Client: The target is the PTS lactose/cellobiose transporter subunit IIA from Bacillales: MTIDVEVFMPLITEASQAKTLAYRALGLAKEQDVQGYEAGIADAKKHLIAAHKKQTELLQLNSREQQTDINIYVIHAMDHVTNAQMICDMAQELAELHLENKS

The starting binder is this nanobody: EVQLVESGGGVVQPGRSLRLSCAASGFSIRIYFMHWVRQAPGKGLEWIGNIFDPDYINYNPSLKSLVTISRDDSTNTLYLQMNSLRAEDTAIYYCARRRILSPGGDISGLDYWGKGTLVTVSS

Consultant: None of these binders has been made or assayed, so every structure and binding effect is a prediction.

Client: Numbering each chain sequentially, the first candidate is I31W in CDR1. What does it do?

Consultant: Binder Ile31 rests against target Tyr37, Glu38 and Ile41, with backbone hydrogen bonds to Lys45 and Gln92. Tryptophan is predicted to be strongly deleterious. No reliable binding pose emerges, perhaps because the indole is too bulky for this helical surface.

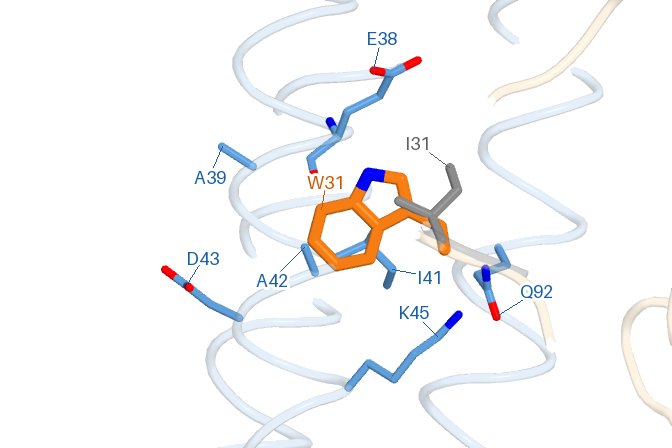
I31W overlaid on the parent's pose, with the old side chain gray, the new one orange and target residues, including Glu38, Ile41 and Gln92, blue. Here and below, any dashes link polar atoms that lie close in one sampled model; the text goes by what most predictions agree on, which may be fewer bonds.

Client: What about Y32N, next door?

Consultant: Binder Tyr32 hydrogen-bonds to target Glu96. The swap is predicted to be neutral, so the parent stays. Asparagine only grazes target Lys45 and Gln92. Binder Ile31 loses its bond to Gln92, while binder Arg30 gains packing against target Glu38, which may compensate.

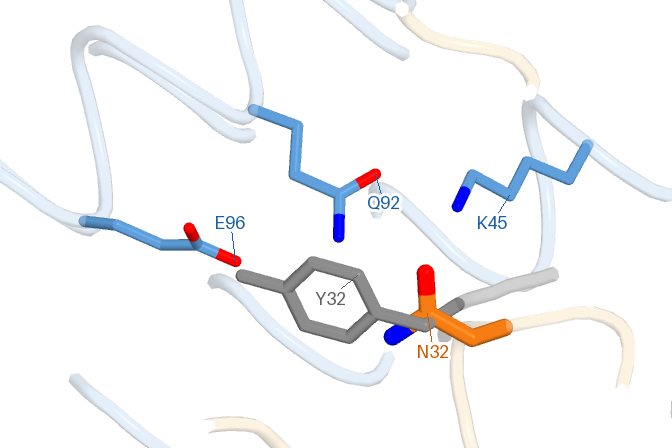
Y32N beside target Lys45, Gln92 and Glu96.

Client: And R30N+Y32D+R97N?

Consultant: Binder Arg30 forms a salt bridge with target Glu38, Tyr32 bonds to target Glu96, and Arg97 in CDR3 has no stable contact. Predicted affinity is about unchanged, and the parent stays. None of the new residues holds the target, but the pose differs, so this says little about the original contacts' worth.

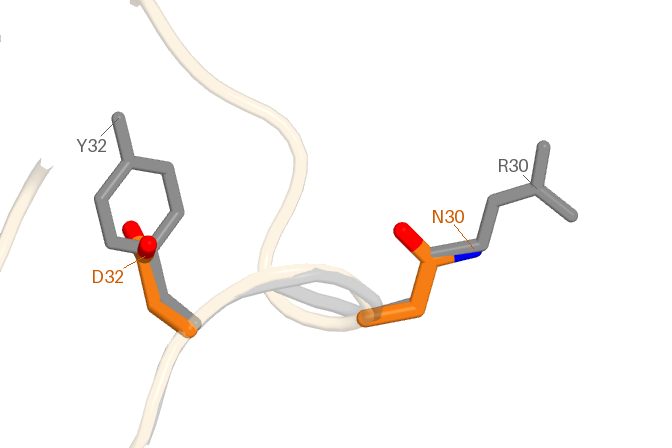
Y32D and R30N, with the parent overlaid on the new pose.

Client: How does D53N+Y56K fare in CDR2?

Consultant: Binder Asp53 brushes target Lys46, and Tyr56 lies against target Ile49 and Lys53. Predicted affinity falls sharply, leaving no dependable pose. Removing an acid and adding a lysine near target lysines may cause repulsion, though neither swap is isolated.

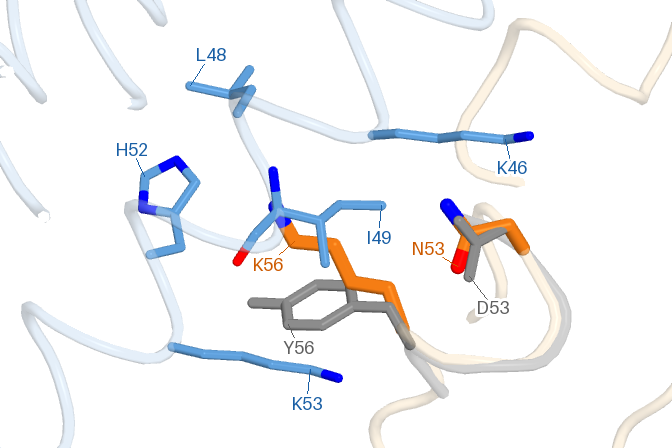
Y56K and D53N on the parent's pose, near target Lys46, Ile49 and Lys53.

Client: What happens with R30S+Y32H+I100K?

Consultant: Binder Arg30 and Tyr32 engage target Glu38 and Glu96, while Ile100 in CDR3 leans on target Asp89. This candidate is predicted to bind worse. Lysine might seem a natural partner for aspartate, but the pose is too uncertain to show any pairing or single out a cause.

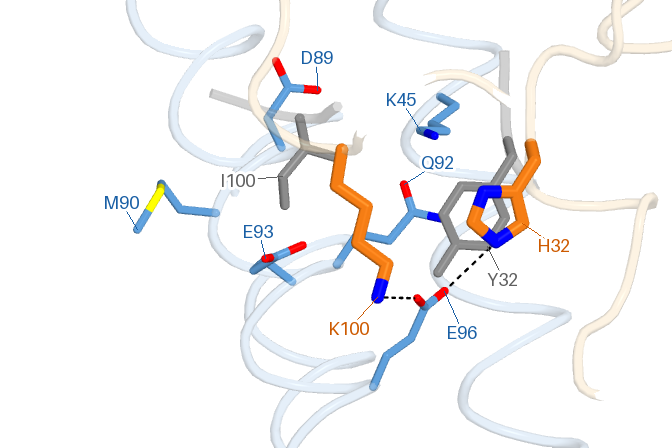
I100K and Y32H near target Asp89, Gln92 and Glu96.

Client: What about I100G+L101I?

Consultant: Binder Ile100 touches target Asp89, and its neighbor Leu101 has no lasting contact. The pair is predicted to be beneficial and becomes the parent. Gly100 only skims Asp89, but Ile101 settles against target Leu48, and binder Arg99 gains a salt bridge to target Glu96. Glycine's flexibility may let the loop reseat, although the swaps' effects cannot be separated.

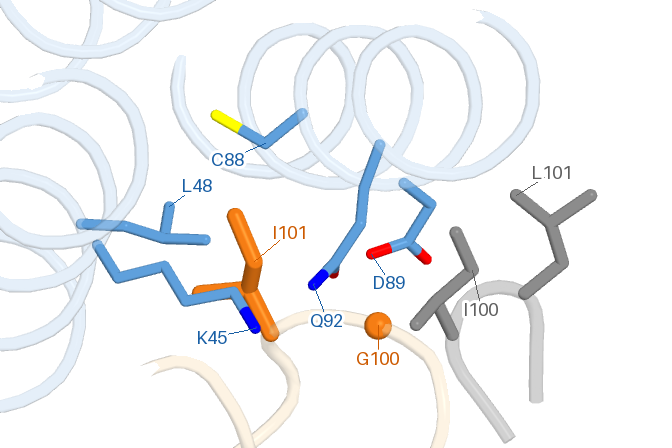
L101I and I100G near target Leu48 and Asp89, with the previous parent overlaid on the new pose.

Client: And R98S, in the same loop?

Consultant: Binder Arg98 has no stable contact with the target. Predicted affinity rises, and the swap is carried forward. Serine makes no steady contact either, so the contacts do not explain the gain.

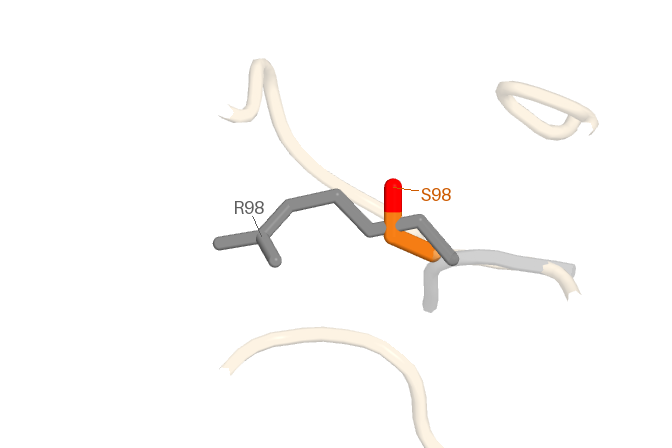
R98S, with no target residue near enough to draw.

Client: What does I31Y do on this parent?

Consultant: Binder Ile31 still sits against target Tyr37, Glu38 and Ile41 and keeps both backbone bonds. The candidate is predicted to bind far worse. As with tryptophan, there is no trustworthy pose, suggesting that a large ring fits this site poorly.

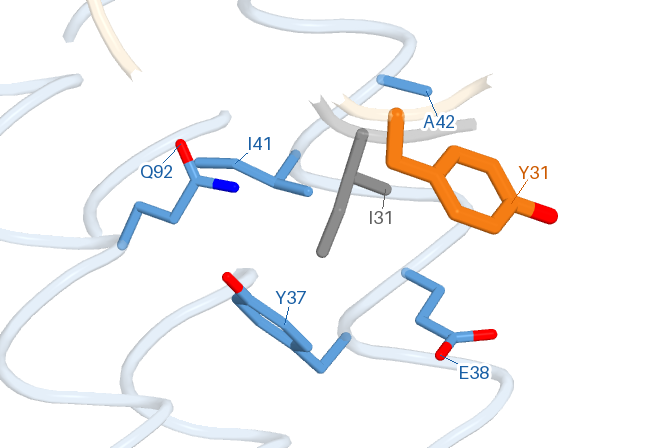
I31Y beside target Tyr37, Glu38 and Ile41.

Client: How about R30G+P54D+G109L, one swap in each CDR?

Consultant: Binder Arg30 pairs with target Glu38, while Pro54 and Gly109 have no regular partners. The combination is predicted to bind better and becomes the parent. Gly30 just brushes target Ala42, and the other two still make no stable contact. The salt bridge appears dispensable, but the contacts leave the improvement unexplained.

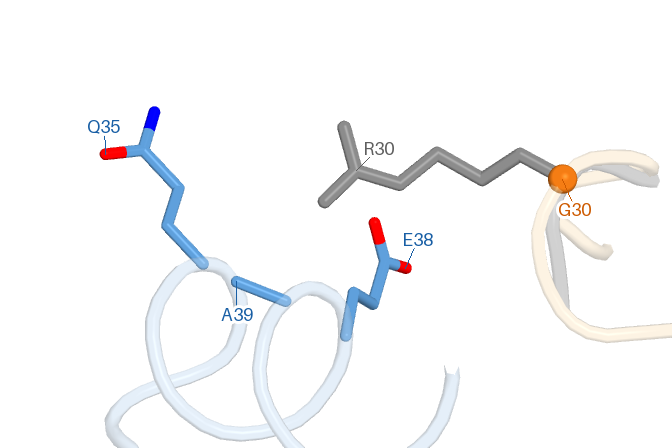
R30G near target Gln35, Glu38 and Ala39.

Client: What is the prediction for I101S?

Consultant: In this parent, binder Ile101 nestles against target Leu48, Ile49 and His52, with a backbone hydrogen bond to Gln85. Predicted affinity falls. Serine only grazes His52 and Gln85, and is probably too small and polar to cover that hydrophobic patch.

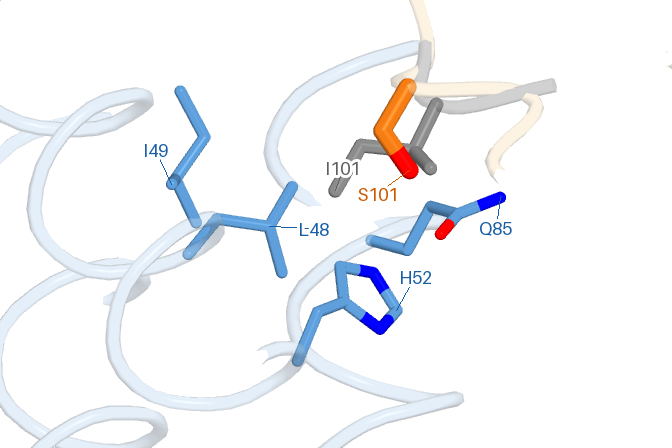
I101S beside target Leu48, Ile49, His52 and Gln85.

Client: And I31Y+I101W?

Consultant: The binder's two isoleucines cover the patches around target Ile41 and Leu48, respectively. Replacing both is predicted to be strongly deleterious. Trp101 makes broad contact, including hydrogen bonds to target Gln85 and Asp89, but Tyr31 leaves target Tyr37 and Ile41 and loses its backbone bonds. Binder Tyr32 also lets go of target Gln92 and Glu96. Given the result for I31Y alone, disruption of CDR1 is a plausible cause.

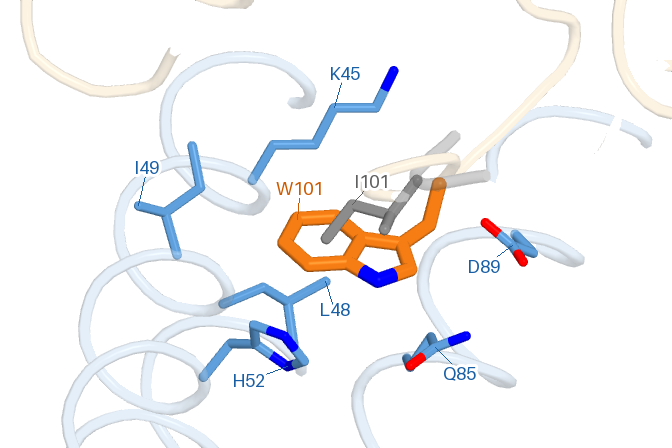
I101W near target Leu48, His52, Gln85 and Asp89, with the parent overlaid on the new pose.

Client: What comes of G30W+Y56M+I101F?

Consultant: Binder Gly30 skims target Ala42, Tyr56 touches target Ile49, and Ile101 covers the Leu48 patch. This candidate is predicted to bind worse. Trp30 adds packing around target Glu38, Met56 reaches target Ile49 and Lys53, and binder Ser28 bonds to Glu38. However, Phe101 loses Leu48 and the bond to target Gln85, which may outweigh those additions.

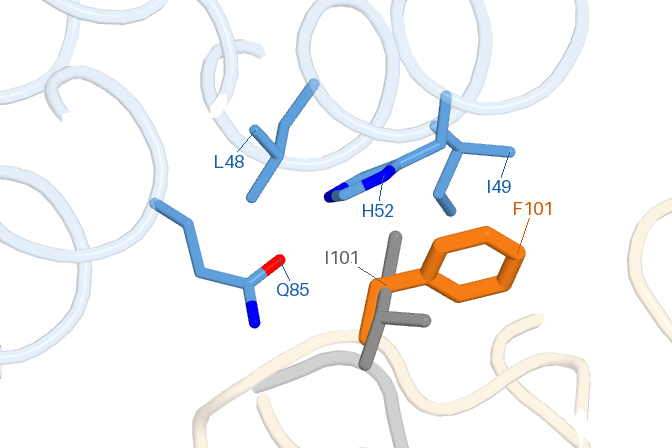
I101F beside target Leu48, Ile49, His52 and Gln85.

Client: What about Y32D+D53W?

Consultant: Binder Tyr32 lies on target Gln92 and bonds to Glu96, while binder Asp53 grazes target Lys46. Predicted affinity falls steeply. Trp53 rests on Lys46, and Asp32 gains a salt bridge to target Lys45 and a bond to Gln92. Yet Asp32 also sits near Glu96, and binder Asp111 near target Glu93. Repulsion may contribute in this pose, though Y32D appeared earlier in a neutral candidate with a different pose, and tryptophan may share the blame.

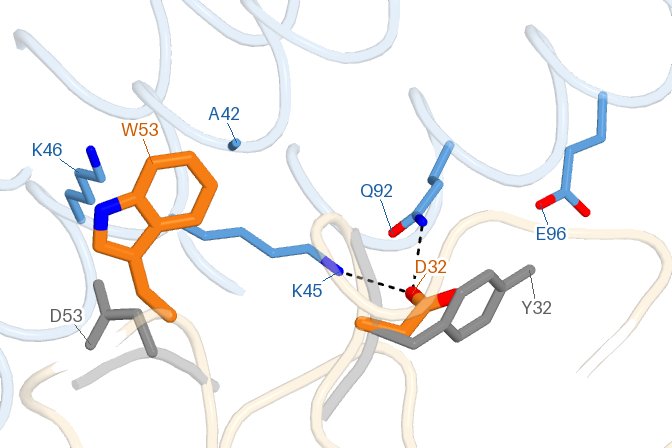
Y32D and D53W near target Lys45, Lys46, Gln92 and Glu96.

Client: And F33M+D53I+D55E?

Consultant: Phe33 in CDR1 presses on target Ile49. In CDR2, Asp53 brushes target Lys46 and Asp55 has no steady partner. The set is predicted to be deleterious. Ile53 meets Lys46 and Ile49, and Glu55 grazes target Lys53, but Met33 has no lasting contact. Losing the ring may cost more than the new packing returns.

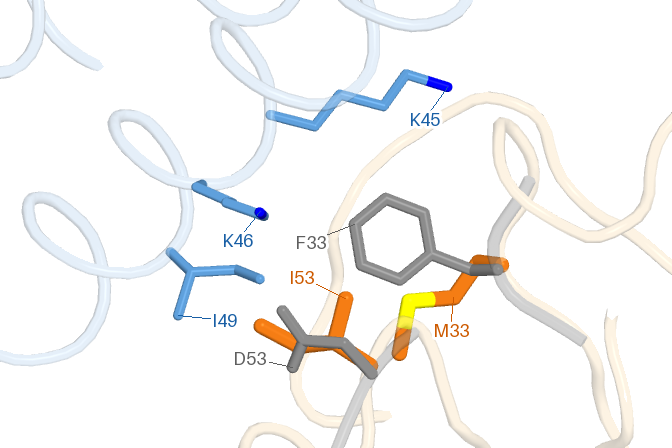
D53I and F33M beside target Lys45, Lys46 and Ile49.

Client: How does R99L+I101L compare?

Consultant: Binder Arg99 forms salt bridges with target Glu93 and Glu96 and a backbone bond to Lys45, while binder Ile101 covers the Leu48 patch. Predicted affinity holds about level, and the parent is kept. Leu99 retains the backbone bond and lies along target Asp89, Gln92 and Glu93, and Leu101 still reaches target Leu48 and His52. Packing may substitute for the salt bridges.

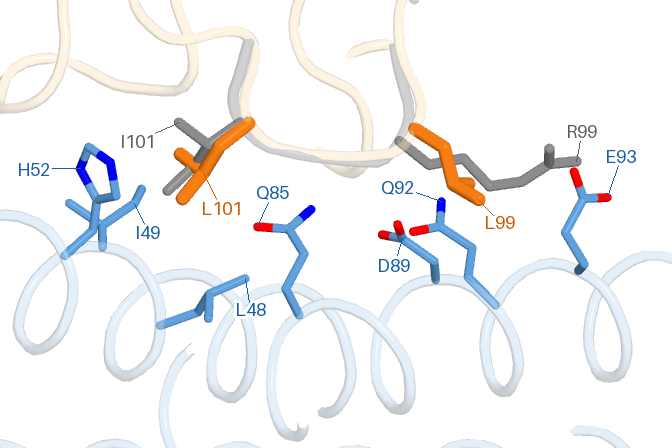
R99L and I101L near target Leu48, His52, Gln92 and Glu93.

Client: What does S28R+I31L+I101F do?

Consultant: Ser28 in CDR1 lightly touches target Glu38, and the binder's isoleucines occupy their usual patches. The candidate is predicted to bind much worse. Arg28 gains a salt bridge to Glu38, but Leu31 loses target Tyr37 and Ile41, and Phe101 loses target Leu48 and Ile49. Shape seems to matter as well as hydrophobicity, though no single swap can be blamed.

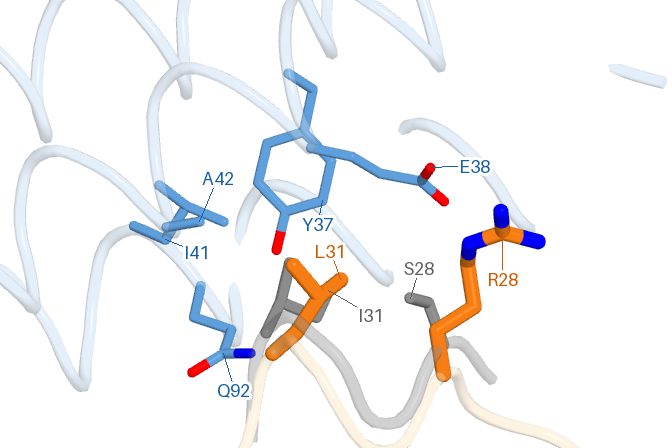
I31L and S28R beside target Tyr37, Glu38 and Ile41.

Client: And I31V+G100A+I101V?

Consultant: The same isoleucines are involved, along with binder Gly100, which skims target Gln85 and Asp89. This is predicted to be neutral, so the parent stands. Val31 keeps target Glu38, Ile41 and both backbone bonds, Ala100 meets Gln85, and Val101 keeps target Leu48 and His52. Valine branches at the beta carbon like isoleucine, which probably preserves the fit.

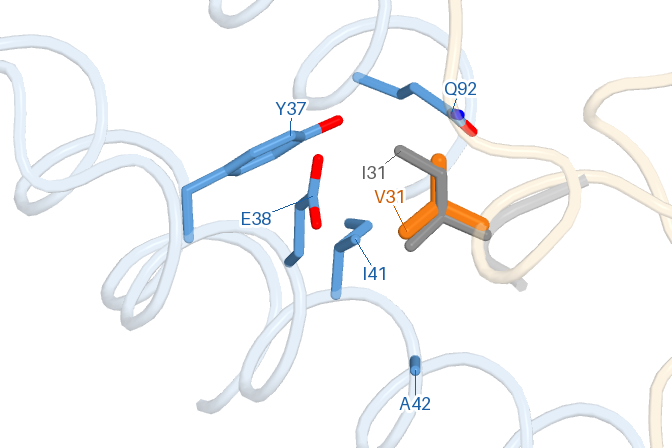
I31V near target Tyr37, Glu38 and Ile41.

Client: What about S28H+F52T+G100H?

Consultant: Binder Ser28 and Gly100 make only glancing contacts, whereas Phe52 in CDR2 spans target Ala42, Lys45 and Ile49. Predicted affinity drops sharply, with no credible pose. Losing the phenyl ring or crowding CDR3 could each be responsible.

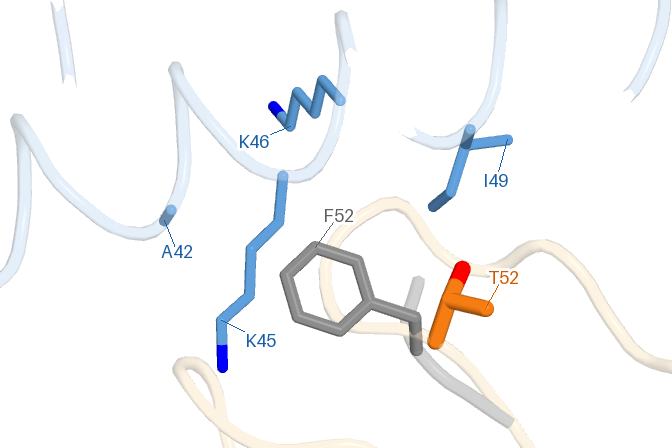
F52T on the parent's pose, near target Ala42, Lys45 and Ile49.

Client: And I31E+R99F+G100S?

Consultant: Binder Ile31 sits on target Tyr37, Glu38 and Ile41, Arg99 pairs with target Glu93 and Glu96, and Gly100 brushes target Gln85 and Asp89. The swaps are predicted to be strongly deleterious. No reliable pose remains to interpret, but an acid on a hydrophobic patch beside Glu38 is a likely liability.

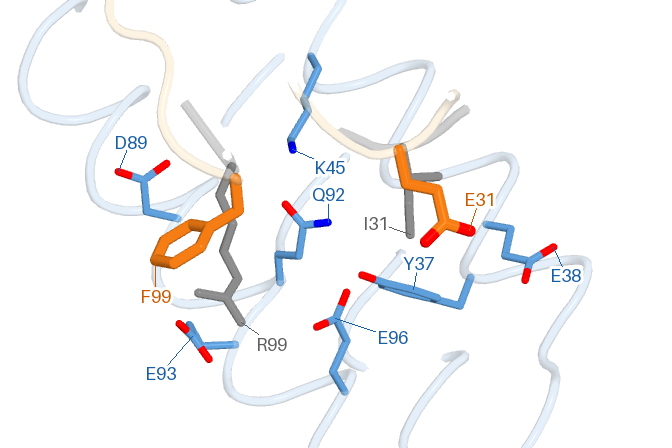
I31E and R99F near target Tyr37, Glu38, Glu93 and Glu96.

Client: Which design is best overall?

Consultant: The parent carrying R30G+P54D+R98S+I100G+L101I+G109L is predicted to bind far better than the start, with moderate confidence in its modelled interface. Its sequence is: EVQLVESGGGVVQPGRSLRLSCAASGFSIGIYFMHWVRQAPGKGLEWIGNIFDDDYINYNPSLKSLVTISRDDSTNTLYLQMNSLRAEDTAIYYCARSRGISPGGDISLLDYWGKGTLVTVSS

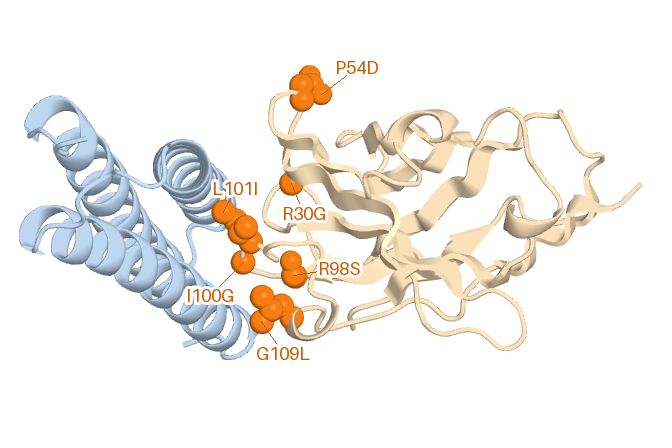
The final complex, with the target pale blue, the binder pale orange and side chains that differ from the start as orange spheres.

Client: So what does this target want from a binder?

Consultant: The predictions favor compact aliphatic side chains at two sites. Binder position 31 suits isoleucine or valine against target Glu38 and Ile41, with backbone bonds to Lys45 and Gln92. Position 101 suits isoleucine, leucine or valine against target Leu48 and His52, with glycine or alanine beside it at 100.

They also favor keeping binder Phe33, Phe52 and Tyr56 around target Ile49, although that evidence comes from combined swaps. Binder Tyr32 and Arg99 complement the acidic region around target Glu96, but each can be replaced in some settings. Serine is preferred to arginine at 98, for reasons the contacts do not reveal.

The predictions argue against large rings at 31 and serine at 101. Less directly, they disfavor leucine or glutamate at 31, aromatics at 101, and like charges facing the target's lysines or glutamates. Extra contacts elsewhere are not expected to make up for a poor fit at the two aliphatic sites.